Mutating a nanobody against a rhodanese-related sulfurtransferase

The starting design is a 126-residue nanobody that sits on a rhodanese-related sulfurtransferase from Actinomycetes, using all three CDR loops and part of its framework. No binding measurements enter into this account; every structure and effect is predicted.

Target sequence, possibly one domain of the protein: MTDREPNALDGLVNLRDLGGLPTEGEKTTRPGVLYRSDAPHAGDRVPEGMPQWPPKAVVDLRDTVEEEEREHPLAWSSSVHRIPVMEDLRSGAGRGTSLSLRALYEYLLDGASKRLLEVFRVAVDTEGPVLIHCAAGKDRTGVACALLMRAAGVRSDAVVADYVRTDRNMQHVLQRLDVSPVLPPGVEEAAVDELISAPAAAMEAVLARLDEHQGGAAGWLLAHGASRNEITRWQQRFLSTPE

Starting nanobody: QVQLQESGGGLVQAGGSLTLSCAVSGLKSSYIIVGWFRQAPGKEREFVAAILVRIGFTYYTDSVKGRFTISRDNAKNTVFLQMNSLKPEDTAVYYCAADRVFDASLVLAFTKDGYWGQGTQVTVSS

Folding the sequences together gives this model.
């Protein structure tokens, strides 16, 4: 018991395979294609239960300075793609806007389209599992994964259900990040709870915005420079074949 | 090597205005949160306002909404707190704090590894 009690801090705590999700058709997503997680650290335990580990490629969505100078822990074994989705965002574009997860996610969709297209292309062009992560695997990762899942026709309720799974992992994520918030009296606790959680409503806003775009998420990708061939290849790669 | 340099405190009559400045150096990140906290005598330090510096998202405690504005100077990495319609209840030592954001959703989480200034006194007389 004491020897193999899981230690939440010695390995990834928000890792999952996005296989087996229902789509709007009869297909489901294939396991071993798209993974998501919190940030890997050197010395992390090798995870169990993944169809293939290490992944073929890693998409690291973090700001360059969040990585701190060190080689990515998976660079030895995986092709690492550094795609910092927030570095291209226009300075000051959020002026006058209250901070909320909804505002942030809409800002990512509007301002990071070039970087999100790069993420899509890595997923399309990799023959093997692709891991997408940021620091926590919640917000930047959630938006990127929602785009890719909706472009393949994963049902909106399944995308939301996957996103909210992060919520139960957030205590361990915060512990691994060594985050100890100093929130003196006067800060609204409800606003803080939203920001450290994975509320369904924040992801529903992302999906509404994608679904309202002409052609949905696939249309969004096309409008930002993807080809129809790339969309088709993604669907073929991510979705199970009909029986 | 991270340094926070506060300035702009002083004595002002009720209804008056002051601008506090916080110069942040040595913290190189696309995501820096800068906040102002205050501590009145005999009370705990309380949050006043914060800005996600590059993007410009802001957050205010209720007691200062509409009276205080947090902003930044793009060129100098300096954050300002414009305090208008000051009341005697605003009398406190005002502290600047800065931290790196580990995930965009953690912008209000000033961690134990965050940086704090020495404080500047604001006194509002009747």

Residues are numbered sequentially along each chain, without an antibody numbering scheme. CDR2 runs beside the target loop from E87 to L99, making backbone hydrogen bonds. CDR1 meets target D63 and M86, CDR3 reaches the helices bearing target L104, D139 and L195, and the framework rests against target P184 to V187. Each mutant is made from and compared with the parent sequence, meaning the best design so far.

1. What does T to S at position 111, in CDR3, do? Result: The mutation is predicted to be neutral, and the parent sequence stays. The threonine rests against target V179, while serine finds no lasting partner, which suggests that this contact contributes little.

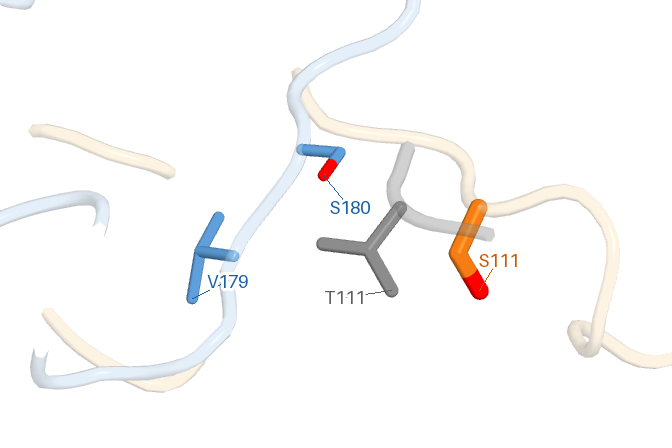
T to S at position 111 near target V179 and S180, with the old side chain gray, the new one orange and target residues blue. Each close-up shows one of several predicted models, with close polar atoms joined by dashes; the text follows the consensus of the predictions, so the two can differ.

2. How does D to F at position 103, in CDR3, fare? Result: The mutant matches the parent sequence in silico and is not kept. Aspartate touches target A136 and lies near the similarly charged D139, whereas phenylalanine meets target M86, L104 and R140. Trading repulsion for packing looks favorable, so the contacts leave the lack of gain unexplained.

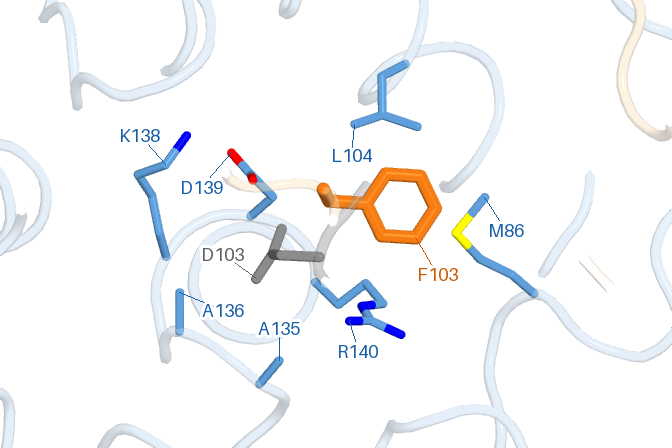
D to F at position 103, with target M86, L104, A136, D139 and R140.

3. What follows from Y to F at position 59, in CDR2? Result: Predicted to be deleterious, the mutation is dropped. Tyrosine lies against target A191, and the mutant cannot be placed reliably on the target. Only a hydroxyl is removed, so a polar tip may matter here.

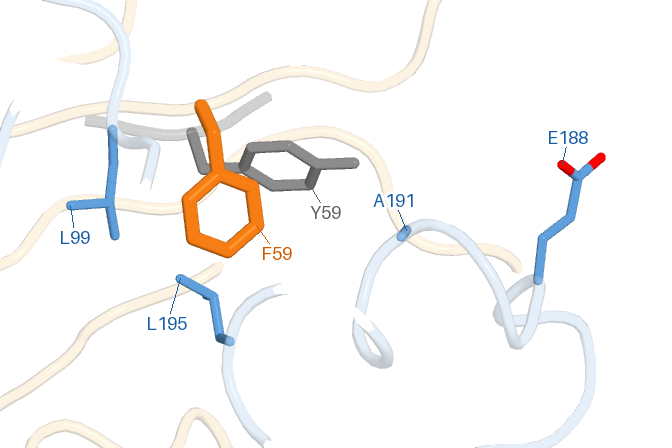
Y to F at position 59, with target L99, E188, A191 and L195.

4. What about A to G at position 109, in CDR3? Result: The predicted effect is neutral, and alanine stays. Its packing against target P181 gives way to a faint touch on P181 and V182, and binder T61 loses its hydrogen bond to target G186. Neither contact appears decisive.

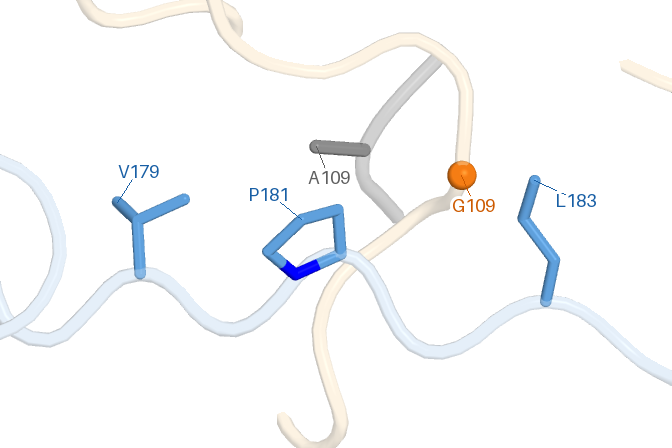
A to G at position 109, with target V179, P181 and L183.

5. What happens with S to T at position 105 plus F to G at position 110, both in CDR3? Result: The pair is predicted to be neutral and is not adopted. Serine hydrogen-bonds with target D139 and the L195 backbone, while threonine bonds with target K138 and D139 and leans on I196, perhaps an even trade. Position 110 only grazes target S180 and V182 with either residue.

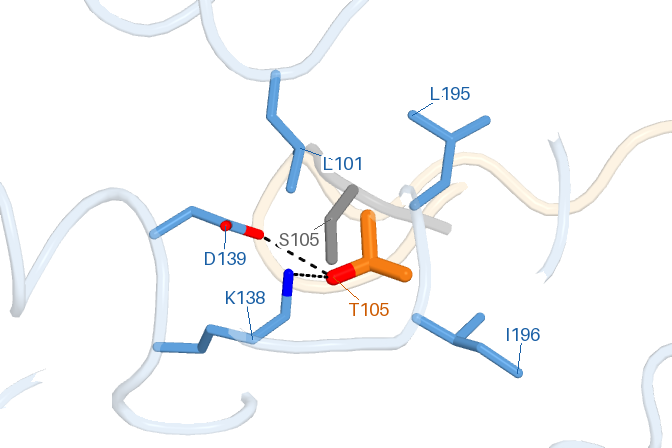
S to T at position 105, with target K138, D139, L195 and I196.

6. What does Y to L at position 31, in CDR1, do? Result: The mutant outperforms the parent sequence in silico and replaces it. Tyrosine lies against target D63 and M86, and leucine keeps only M86. A smaller aliphatic side chain may suit the methionine without crowding the aspartate. Elsewhere, binder D62 is no longer near the like charge of target E188, which may also help, although binder T61 loses its bond to target G186.

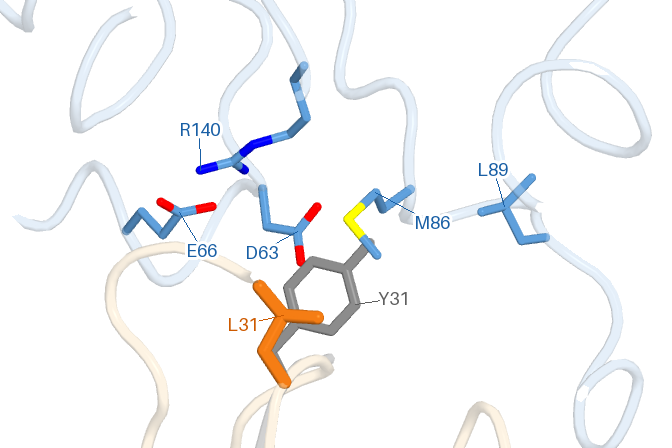
Y to L at position 31, with target D63, E66, M86 and L89.

7. How does F to K at position 57, in CDR2, fare? Result: It is predicted to be strongly deleterious and is discarded. The phenylalanine nestles among target G94, T97, L99, A103, L104 and Y107, while lysine yields no dependable model of the complex. Burying a charge in this largely nonpolar pocket is probably costly.

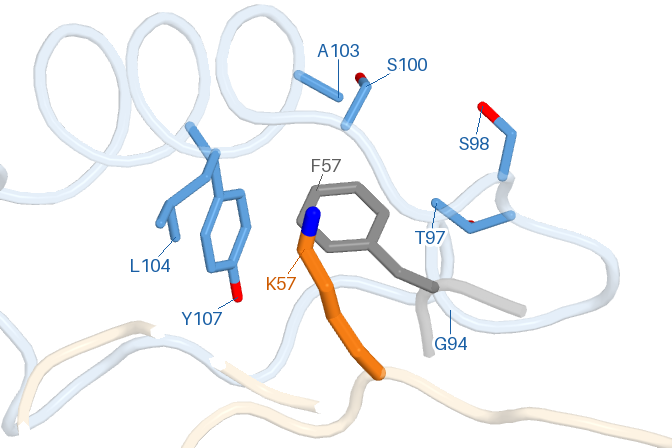
F to K at position 57, with target G94, T97, A103, L104 and Y107.

8. What is the effect of R to G at position 54, in CDR2? Result: This mutant underperforms in silico, so arginine stays. Arginine hydrogen-bonds to the backbone of target M86 and L89 and also engages S91 and G92. Glycine merely brushes that loop, and binder R72 loses its bond to target S91, suggesting a looser hold on this stretch.

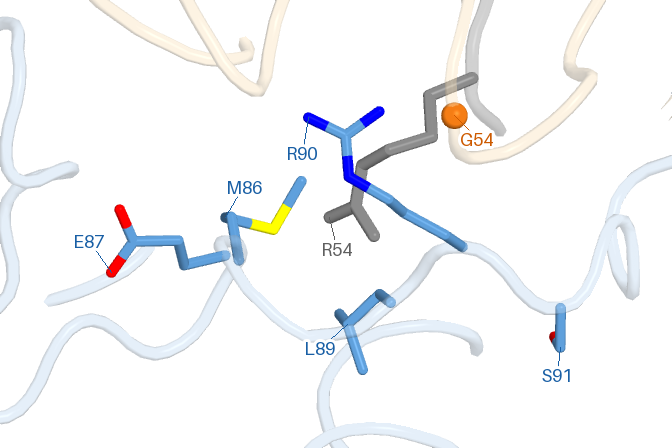
R to G at position 54, with target M86, E87, L89, R90 and S91.

9. What comes of F to L at position 57, in CDR2, with L to V at position 108, in CDR3? Result: The mutant underperforms by a wide margin in silico and is dropped. In the parent sequence, F57 fills its pocket and L108 touches target L195, but the mutant has no trustworthy placement. Smaller side chains may leave gaps, though neither mutation can be blamed alone.

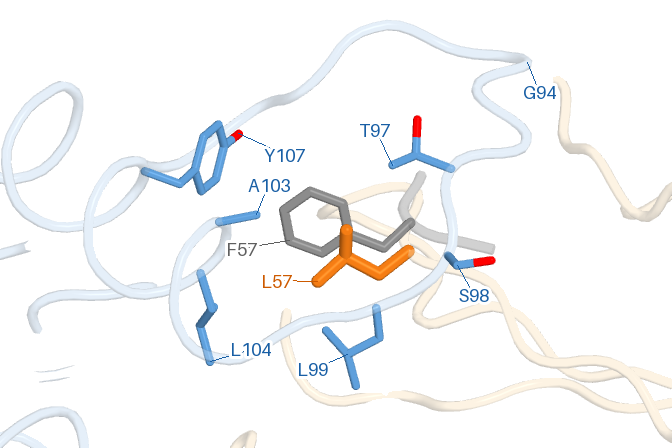
F to L at position 57, with target L99, A103, L104 and Y107.

10. What about A to F at position 109, in CDR3? Result: The prediction is neutral, and the parent sequence stands. The ring keeps alanine's contact with target P181 and adds V192 and I196, but binder F110 loses a backbone hydrogen bond to target V182. The gain and loss may cancel, and the position seems tolerant of size, since glycine is neutral too.

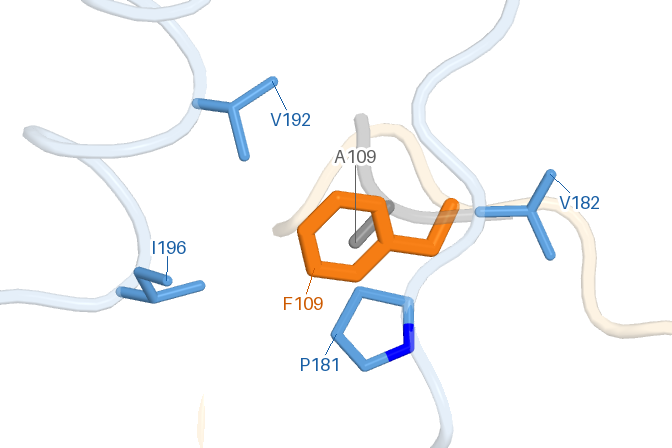
A to F at position 109, with target P181, V182, V192 and I196.

11. How do S to K at position 30, in CDR1, and R to L at position 100, in CDR3, fare together? Result: They are predicted to be deleterious and are not kept. Serine's hydrogen bond to target D63 and arginine's salt bridge to target E68 both disappear. Lysine only skims target E87, and leucine has no stable contact. Either lost interaction with this acidic patch could be responsible.

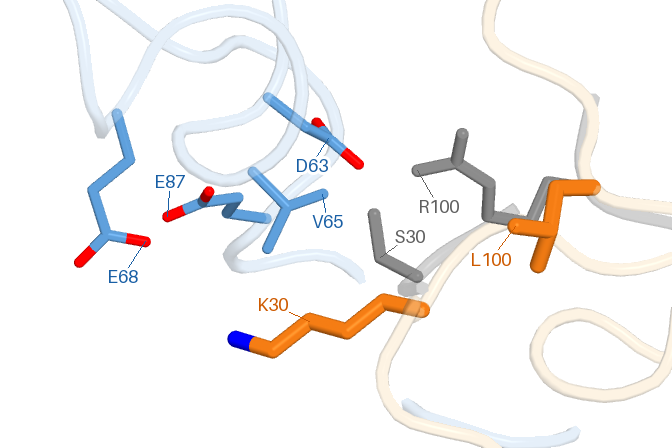
S to K at position 30 and R to L at position 100, with target D63, V65, E68 and E87.

12. What does V to I at position 107, in CDR3, do? Result: In silico the mutant is level with the parent sequence, so valine remains. Both side chains rest on target L99, and the extra carbon finds no new partner.

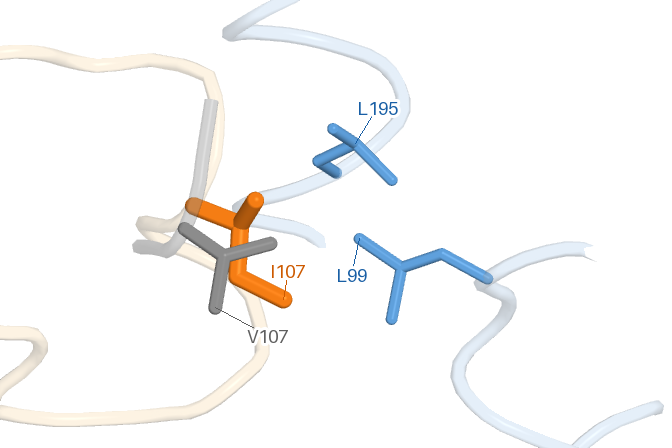
V to I at position 107, with target L99 and L195.

13. What follows from I to Y at position 55, in CDR2? Result: The mutant underperforms in silico and is set aside. Isoleucine touches target Y107, whereas tyrosine turns to target M86 and L89 while retaining backbone bonding to the loop. Binder R54 loses its bond to target M86 and its packing against S91. The large ring may be competing with its neighbor as well as giving up Y107.

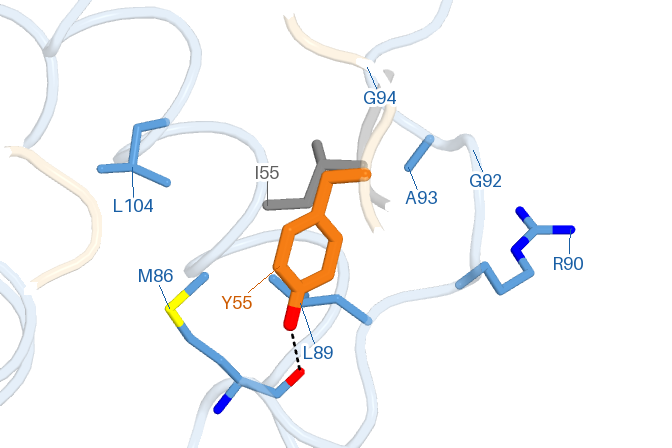
I to Y at position 55, with target M86, L89, A93 and G94.

14. What is the effect of F to Y at position 57, in CDR2? Result: A strongly deleterious effect is predicted, and phenylalanine is retained. No reliable complex emerges to show the new contacts. The pocket beside target L99, A103, L104 and Y107 may lack either room or a partner for the hydroxyl.

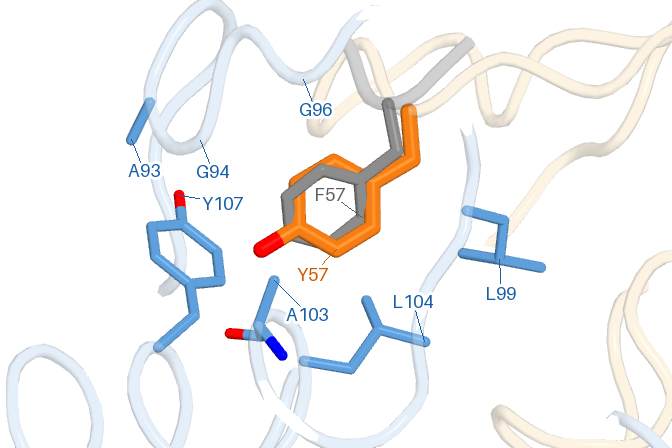
F to Y at position 57, with target G94, L99, A103, L104 and Y107.

15. How does Y to R at position 59, in CDR2, fare? Result: The mutation is predicted to be neutral and is not carried forward. In this parent sequence tyrosine only grazes target A191, and arginine is just as loosely placed by target L99 and E194. Both have a polar tip, which could explain the contrast with phenylalanine, although that mutant has a different parent sequence.

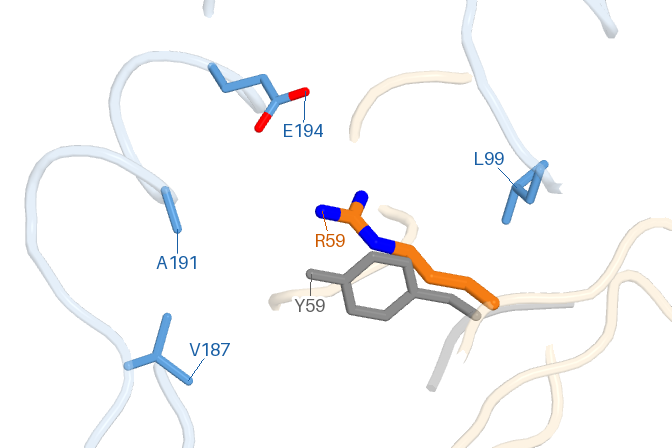
Y to R at position 59, with target L99, V187, A191 and E194.

16. What comes of I to P at position 55, in CDR2, with A to I at position 104, in CDR3? Result: The pair outperforms in silico, giving a new parent sequence. Proline keeps the contact with target Y107, and backbone hydrogen bonding extends from target G94 to G92 and A93, though binder R54 loses its backbone bonds to S91 and G92. At position 104, isoleucine presses against target M86, L104 and D139, which alanine scarcely reaches. A stiffer CDR2, a better-filled hollow or both may account for the gain.

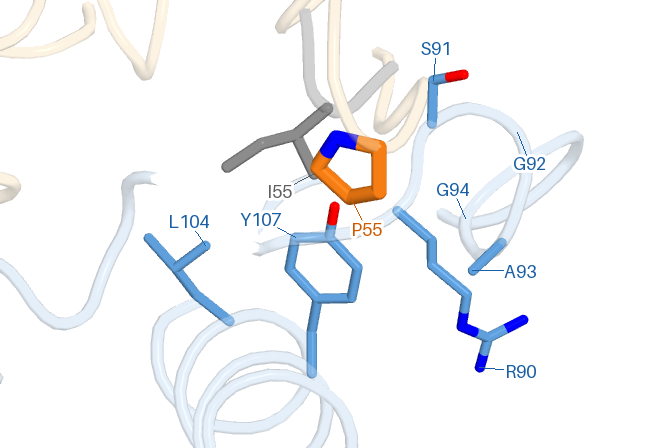
I to P at position 55, with target G92, A93, G94 and Y107.

17. What does R to G at position 54, in CDR2, do in this parent sequence? Result: It is predicted to be beneficial and is kept. Arginine's bonds to target M86 and L89 and its packing against S91 give way to a backbone hydrogen bond with target G92. Binder P55 exchanges its bond to G92 for one to target R95. The same mutation underperforms in mutant 8, so its predicted value depends on P55, I104 or both. Plausibly, a flexible glycine beside the rigid proline lets the two backbones align.

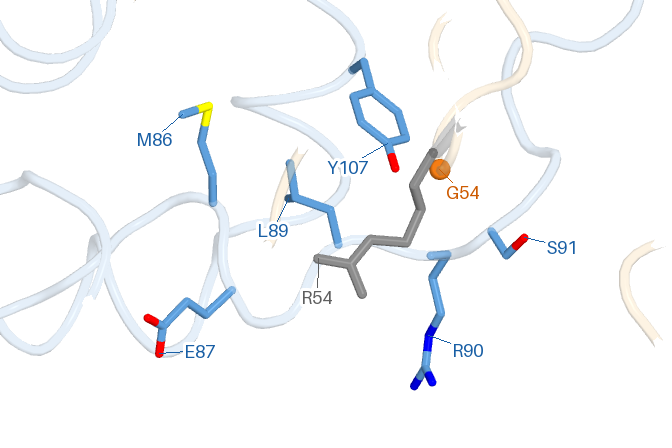
R to G at position 54, with target M86, L89, S91 and Y107.

The best design is mutant 17, which far outperforms the starting design in silico and has a confidently predicted interface. It carries Y to L at position 31, R to G at position 54, I to P at position 55 and A to I at position 104.

Final nanobody: QVQLQESGGGLVQAGGSLTLSCAVSGLKSSLIIVGWFRQAPGKEREFVAAILVGPGFTYYTDSVKGRFTISRDNAKNTVFLQMNSLKPEDTAVYYCAADRVFDISLVLAFTKDGYWGQGTQVTVSS

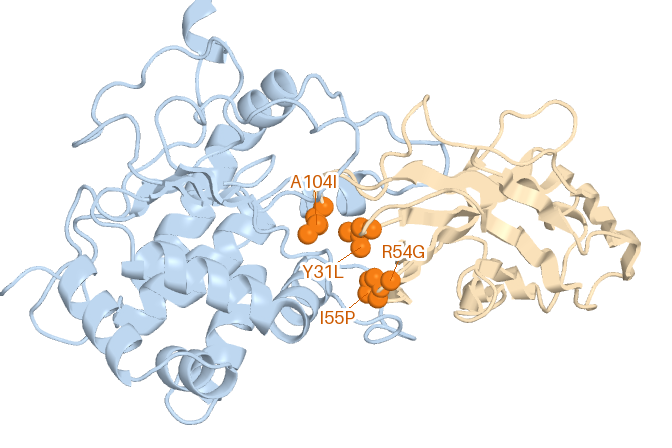
The whole final complex, with the target pale blue, the binder pale orange and the side chains that differ from the start as orange spheres.

What does this target want from a binder? The predictions favor a CDR2 that pairs its backbone with the target loop from G92 to L99, through binder G54, P55 and T58, and sets F57 in the pocket beside target L104 and Y107. They favor aliphatic side chains against target M86: leucine at binder position 31 and isoleucine at 104, the latter introduced only together with P55. In the model, binder V107 and L108 cover target L99 and L195, and framework F37 and F47 cover target P184 to V187.

The predictions also favor keeping a polar tip at binder position 59, and retaining binder S30 and R100 rather than replacing both. Binder positions 103, 105, 107, 109, 110 and 111 tolerate the mutations tried, without gain. They argue most strongly against replacing F57, even with tyrosine, and also against tyrosine at position 55 and glycine at position 54 without the accompanying mutations at 55 and 104.